A minibinder against Immunity protein 51

The surface that the binder covered on Immunity protein 51, from Bacteroidota, was made of strands, helical segments and loops. It was rich in aspartate and glutamate, with tyrosines and aliphatic side chains among them.

Target sequence: MRAFPDSLHIFAPLKIIKLNNRSVENYAPFKIKADDYYLIKAEIELLPEYMMLFAKHGYEPNGYCWEGHIIQILEKVNPDLLAHIEFDPEAGGFYAVADSEASQLAFVHTLSPIFQDMETLEAYIRTADRERVDD

Starting binder, 94 residues: GELSEEELYEKVKERYLRLKAEKGRYRPPSPSALREKIERAKRDAARLLGGKLPEDPEEVKRRLLEALRAAEGPPKSQDRVVKVLIYHEIEQAQ

Structure prediction before any mutation:
Amino acid sequence: MRAFPDSLHIFAPLKIIKLNNRSVENYAPFKIKADDYYLIKAEIELLPEYMMLFAKHGYEPNGYCWEGHIIQILEKVNPDLLAHIEFDPEAGGFYAVADSEASQLAFVHTLSPIFQDMETLEAYIRTADRERVDD
Amino acid sequence: GELSEEELYEKVKERYLRLKAEKGRYRPPSPSALREKIERAKRDAARLLGGKLPEDPEEVKRRLLEALRAAEGPPKSQDRVVKVLIYHEIEQAQ
């Protein structure tokens, strides 16, 4: 019997989906493409709960907002990953590409549990450096 | 005095591309990723232009150049319009 770190059981919302295998995994709010570009996206216009959360804290809830917050979260919880991610956000969505499948999966394994826990996400939003978010 | 719209576009485009290259993580997109970036840029263009893209690509370019001049001020405003213009040019060159 091995013990997962406490952060890994945060994937409990994904346990049913794990049976559907790696090509159709649910990493809400993120989606990934299993191709040679390692795309990561969040279609913000389809995610009003997150739009409302960011707007509550005075941000324009666009892809630039997500980029600024995600960078600061990763600096705290998985800083080595930042060197492997190219961010390319837009007004209507968050978009990034990883340099490998491993980096792509590390991104969603790190960030999906945080984004799925609104209290945790809000704590990060509340403590973010506002000047480093280019919304 | 004041730069023409085309001169402004070339100046902001050069700055945008230089800064993106200096970050060191940029990789050219694959053909499928490029198509997706073009489609996303078209949606952003529609937002910038009040909802629907004109069918005439020259009208799209003209209105985006107007938006670029109207976005003068913080660099983030210009960079967002220039990115859309870059992908518009890429699509027209296909």
């Amino acid at each position: 019997m091995r013990a997962f770190p406490d952060s890994l059981h945060i994937f409990a919302p994904l346990k049913i989906i794990k049976l559907n295998n790696r090509s159709v995994e649910n990493y809400a709010p993120f989606k990934i493409k299993a191709d040679d570009y390692y795309l990561i996206k969040a279609e913000i216009e389809l995610l009003p709960e997150y739009m409302m959360l960011f707007a509550k804290h005075g941000y324009e809830p666009n892809g630039y907002c997500w980029e600024g917050h995600i960078i600061q979260i990763l600096e705290k919880v998985n800083p080595d990953l930042l060197a492997h991610i190219e961010f390319d956000p837009e007004a209507g969505g968050f978009y990034a590409v990883a340099d490998s499948e491993a980096s792509q999966l590390a991104f969603v394994h790190t960030l999906s549990p945080i984004f799925q826990d609104m209290e945790t996400l809000e704590a990060y939003i509340r403590t973010a450096d506002r000047e480093r978010v280019d919304d | 005095g004041e730069l023409s719209e085309e001169e402004l576009y070339e100046k902001v485009k050069e700055r945008y591309l230089r800064l993106k290259a200096e970050k060191g993580r940029y990789r050219p997109p694959s053909p499928s990723a490029l198509r997706e970036k073009i489609e996303r840029a078209k949606r952003d263009a529609a937002r910038l232009l009040g909802g629907k893209l004109p069918e005439d690509p020259e009208e799209v370019k003209r209105r985006l150049l107007e938006a670029l001049r109207a976005a003068e001020g913080p660099p983030k405003s210009q960079d967002r319009v220039v990115k859309v213009l870059i992908y518009h040019e890429i699509e027209q060159a296909q």

Nothing here was measured: a model predicted each structure, and its interface score decided each outcome. Every design was made by mutating the baseline, meaning the best binder so far, and replaced it only by ranking higher.

1. The first mutation was R80Y, in helix 4 of the binder, where arginine lay against target Y64 and hydrogen-bonded to the backbone of target D134 and D135. The design ranked lower and was dropped. It could not be placed reliably on the target, but tyrosine probably made a poor substitute for a flexible cation beside this acidic stretch.

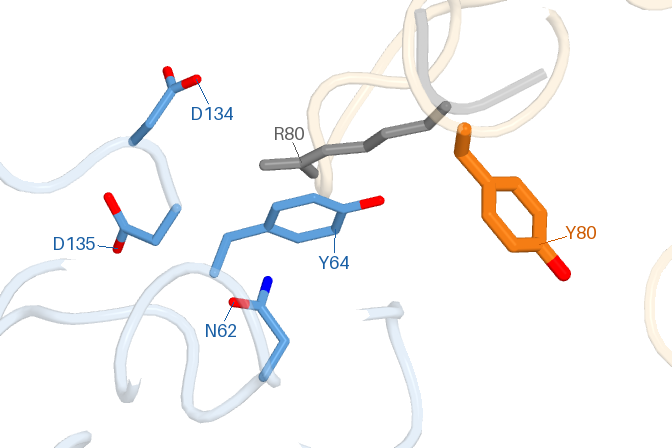
R80Y, with the old side chain in gray, the new one in orange, and target N62, Y64, D134 and D135 in blue. Here and below, any dashes link polar atoms that lie close in one sampled model; the text goes by what most predictions agree on, which may be fewer bonds.

2. R80E reversed the charge of the same arginine, next to target Y64, D134 and D135. This was inferior by the score, so arginine stayed. No dependable pose emerged, though repulsion between glutamate and the target's aspartates was a plausible cause.

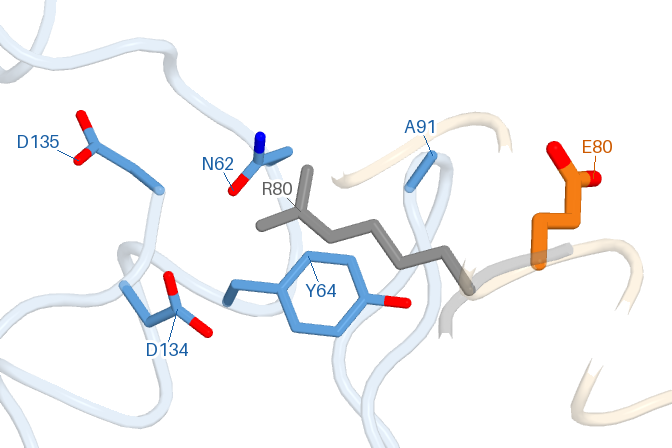
R80E, with target N62, Y64, A91, D134 and D135.

3. D44H and R47K came together in helix 2. The aspartate sat near the like charge of target E90, and the arginine formed a salt bridge with target E45. The ranking hardly moved, and neither mutation was kept. Neither new side chain held a steady contact, so relief of a repulsion may have offset the lost salt bridge.

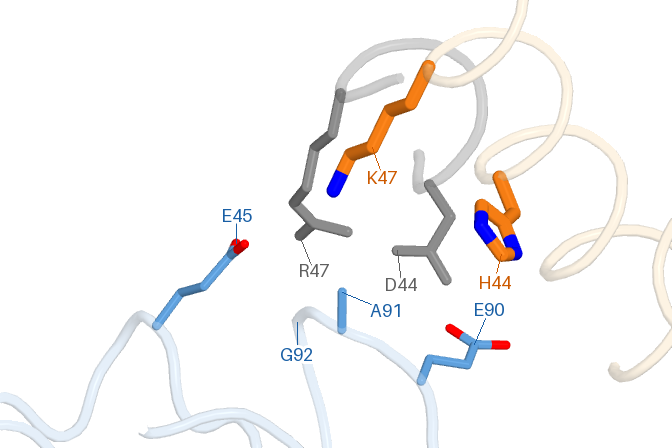
D44H and R47K, with target E45, E90, A91 and G92.

4. R40Y replaced a helix 2 arginine that rested on target E90 and Y95 and paired with the charge of E90. The design was about level with the baseline, which stood. Tyrosine lay against target E90, G92 and G93, while binder K37 took up a salt bridge with E90, perhaps compensating for the missing charge.

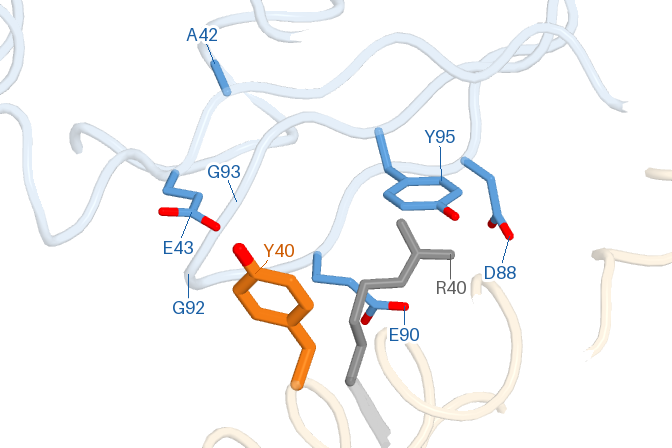
R40Y, with target residues including E90, G92, G93 and Y95.

5. R40K put lysine in place of that arginine on target E90 and Y95. Binding was predicted to weaken, and the mutation was discarded. The pose was too uncertain to show new contacts. Since tyrosine had been tolerated, a broad, flat group may have mattered more here than charge alone.

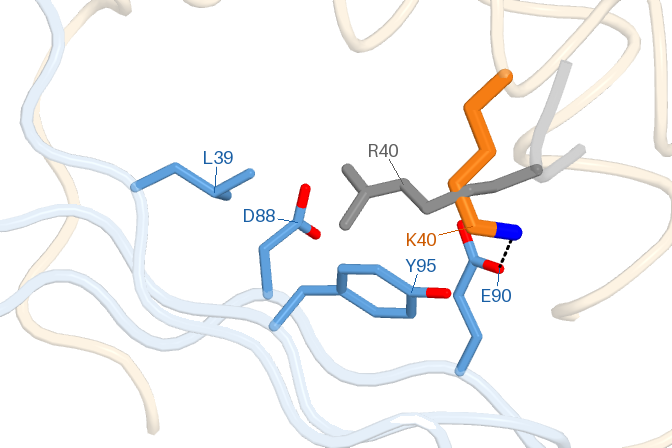
R40K, with target L39, D88, E90 and Y95.

6. P74R changed a proline in the loop before helix 4 that had no lasting contact with the target. The design ranked higher and became the baseline. Arginine reached target D135, and nearby binder K76 gained contacts with target E131 and V133. A positive charge, a freer backbone, or both probably suited the target's acidic C-terminal end.

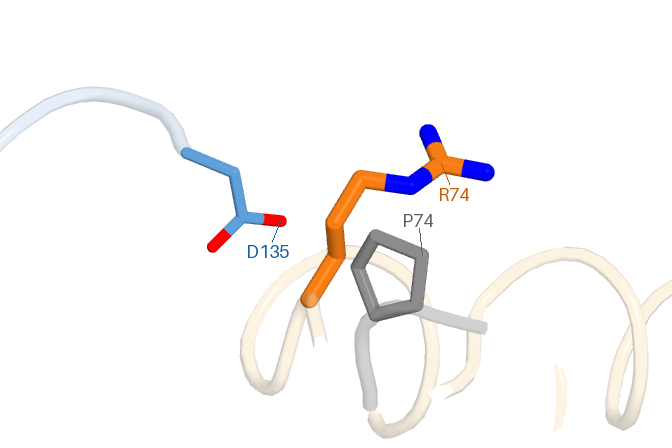
P74R, with target D135.

7. R40V was combined with R80K. In this baseline, binder R40 formed salt bridges with target D88 and E90 and touched Y95, while binder R80 met target Y64 and the backbone of V133. The pair was inferior by the score and was left behind. Both replacements preserved the packing, but the salt bridges and the backbone hydrogen bond disappeared. Either loss could have been responsible.

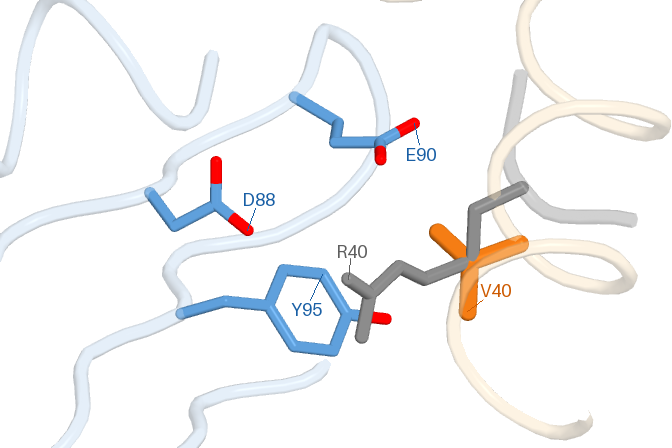
R40V, with target D88, E90 and Y95.

8. K83A shortened a helix 4 lysine that made a salt bridge with target D88 and hydrogen bonds to the backbone of D88 and P89. The design ranked far lower, so lysine was retained. The model found no convincing placement, probably because alanine offered neither the charge nor the hydrogen-bond donor for this target loop.

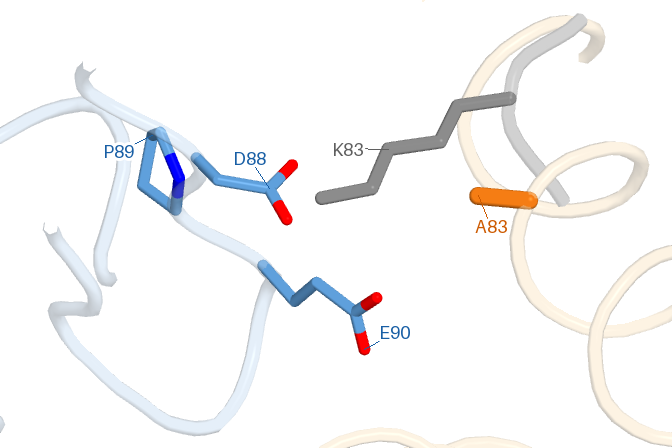
K83A, with target D88, P89 and E90.

9. R25I lay in the loop after helix 1, where arginine now only grazed target E86. It proved superior by the score and was carried forward. Isoleucine settled along target A83, H84, I85 and E86. A compact, branched hydrocarbon apparently fitted this stretch more closely than a long, charged side chain.

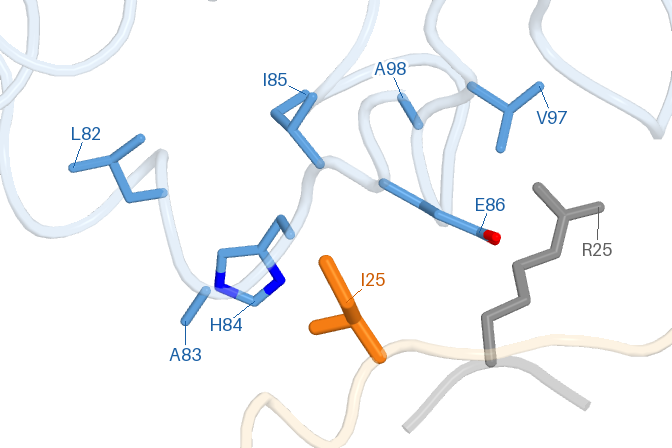
R25I, with target residues including A83, H84, I85 and E86.

10. D44K reversed the charge of the helix 2 aspartate, which touched target E90 and A91 and hydrogen-bonded to the A91 backbone. The mutation was predicted to weaken binding greatly and was rejected. Without a trustworthy pose, the cause remained unclear. Histidine had been tolerated here alongside R47K, so lysine's length or its charge near binder R40 and R47 may have been the difficulty.

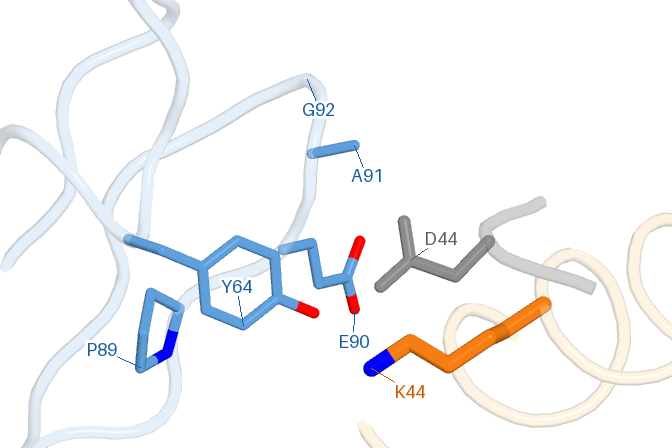
D44K, with target Y64, P89, E90, A91 and G92.

11. Y26E and A33L changed a loop tyrosine lying on target E86 and a helix 2 alanine lying on target Y37. Together they ranked higher, and both entered the baseline. Leucine spanned target Y37 and V97, while glutamate had no steady partner. Binder S30 gained a hydrogen bond to target D36, although binder K20 and R27 lost polar contacts. Added hydrophobic burial was a plausible benefit, but this design could not separate the two mutations.

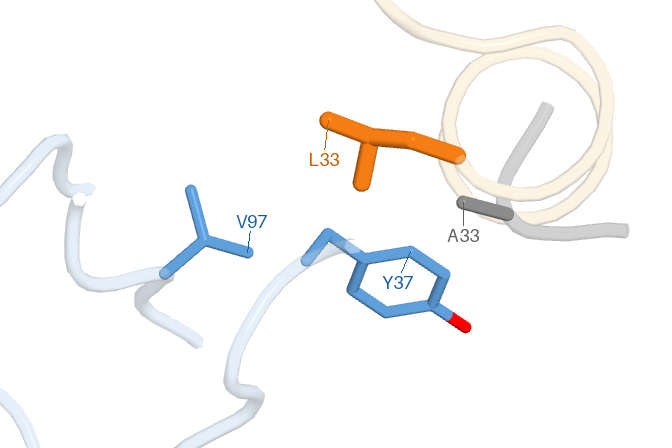
A33L, with target Y37 and V97.

12. I25G and L53I altered two loop residues, the first then resting on target A83 and H84, the second making no regular target contact. The design was far inferior by the score, and neither mutation survived. Neither new residue engaged the target. Lost packing and a looser backbone at position 25 seemed the likelier cause, though L53I was not tested alone.

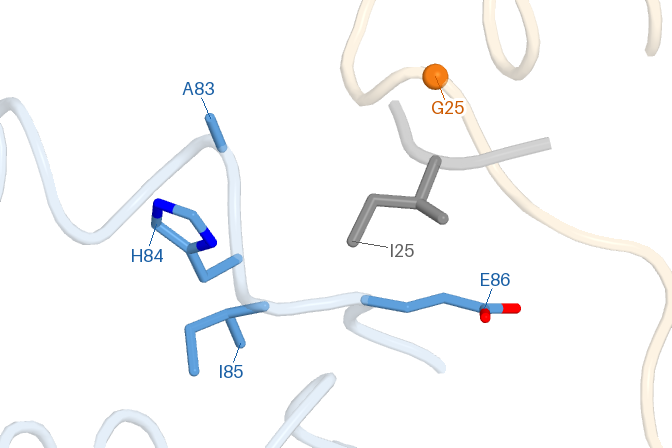
I25G, with target A83, H84, I85 and E86.

13. L33A restored alanine where leucine had covered target Y37 and V97. Predicted binding weakened sharply, and leucine stayed. Alanine fell short of the target, and the hydrogen bond from binder S30 to target D36 vanished. This single reversal suggested that hydrophobic bulk at position 33 mattered, at least with glutamate at binder position 26.

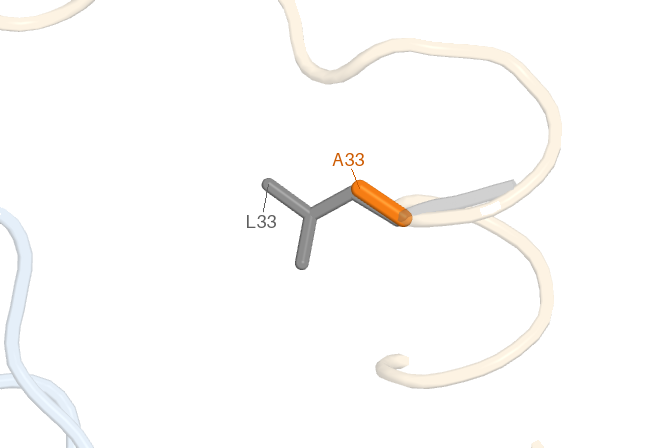
L33A, with the old binder laid onto the new pose and no target residue near enough to draw.

14. R74K was paired with K83I. The arginine touched target D135, and the lysine held target D88 by a salt bridge and the P89 backbone by a hydrogen bond. The design ranked far below the baseline and was set aside. The binder shifted, leaving its K74 without a steady partner, its I83 just brushing target E90, and its K76 detached from target E131, V133 and D135. Losing the charge at position 83 was the likelier cause, given K83A.

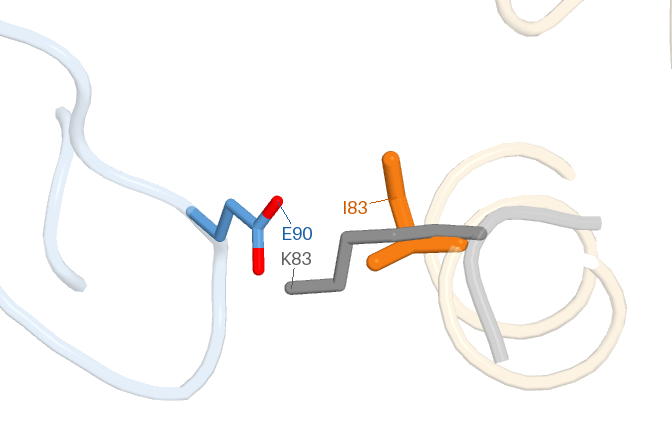
K83I, with target E90 and the old binder laid onto the new pose.

15. R74K alone exchanged the arginine on target D135 for lysine. It was predicted to strengthen binding and was adopted. Lysine still touched D135, so the local contact did not explain the gain. Farther away, binder K20 gained a salt bridge with target D88, and the backbones of binder I25 and E26 hydrogen-bonded to target E86. The result also pointed to K83I as the liability in the previous design.

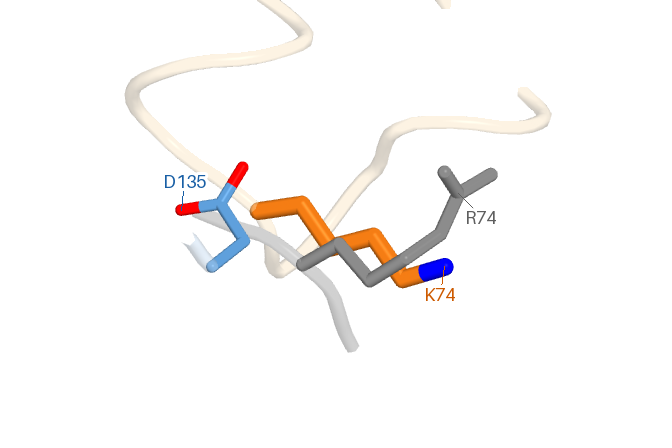
R74K, with target D135.

16. E26Y returned tyrosine to the loop. By now the glutamate lay against target Y37 and V97, hydrogen-bonding to Y37 and, through its backbone, to target E86, despite the nearby charges of E86 and D88. The reversal ranked lower, so glutamate remained. Tyrosine scarcely reached E86, and the pose moved, with helix 2 gaining polar contacts while binder Y16, K20 and K23 lost some. The bulky ring may not have fitted where glutamate had settled.

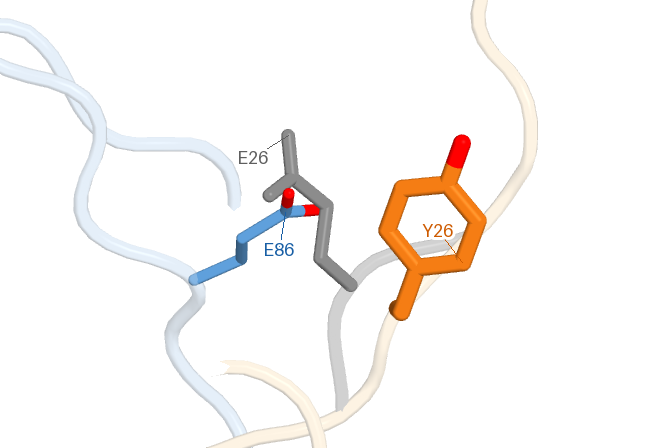
E26Y, with target E86 and the old binder laid onto the new pose.

17. E26D removed one methylene from the same glutamate beside target Y37, V97 and E86. By the score it was far inferior, and it was not kept. Aspartate made only glancing contact with E86, and binder I25 lost its packing against target H84 and V97. With charge unchanged, glutamate's reach toward target Y37 was the likely difference.

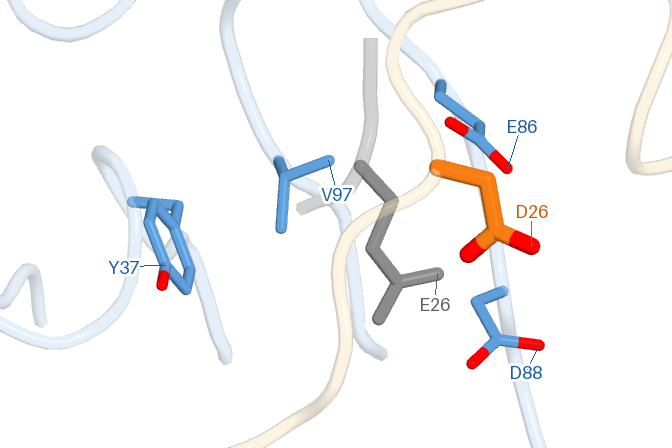
E26D, with target Y37, E86, D88 and V97.

The best binder was therefore design 15, which carried R25I, Y26E, A33L and P74K relative to the start. It ranked far higher than the starting binder, and its interface was predicted with confidence.

Final sequence: GELSEEELYEKVKERYLRLKAEKGIERPPSPSLLREKIERAKRDAARLLGGKLPEDPEEVKRRLLEALRAAEGKPKSQDRVVKVLIYHEIEQAQ

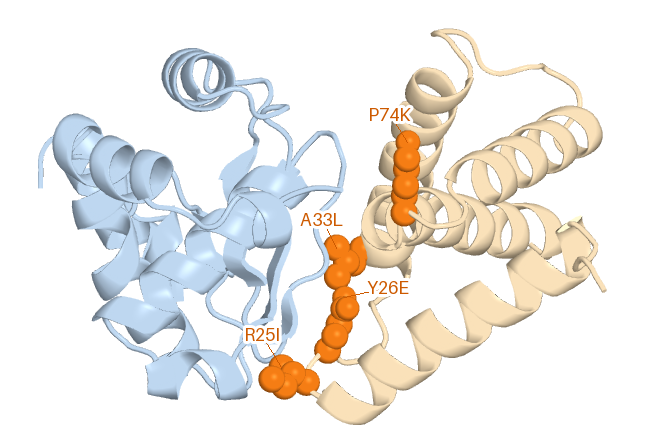
The final complex, with the target in pale blue, the binder in pale orange, and the side chains that differ from the start as orange spheres.

The predictions favored positive side chains facing the target's acidic loops. Binder K83 engaged target D88, P89 and E90, binder K74 and K76 met the end of the target around D135, and binder R80 lay on target Y64. Binder K20 and R47 added salt bridges. At position 40, arginine or tyrosine served about equally.

They also favored aliphatic bulk at two binder positions, with I25 along target H84 to E86 and V97 to D99, and L33 on target Y37. Between them, position 26 did best as glutamate, long enough to hydrogen-bond to that tyrosine.

The changes to avoid, by these predictions, were removing the lysine at 83, replacing the arginine at 80, and stripping the side chain at 33 or, probably, 25. Charge alone was an unreliable guide, since R40K and E26D preserved it, D44K seemed to complement the target, and all three ranked lower.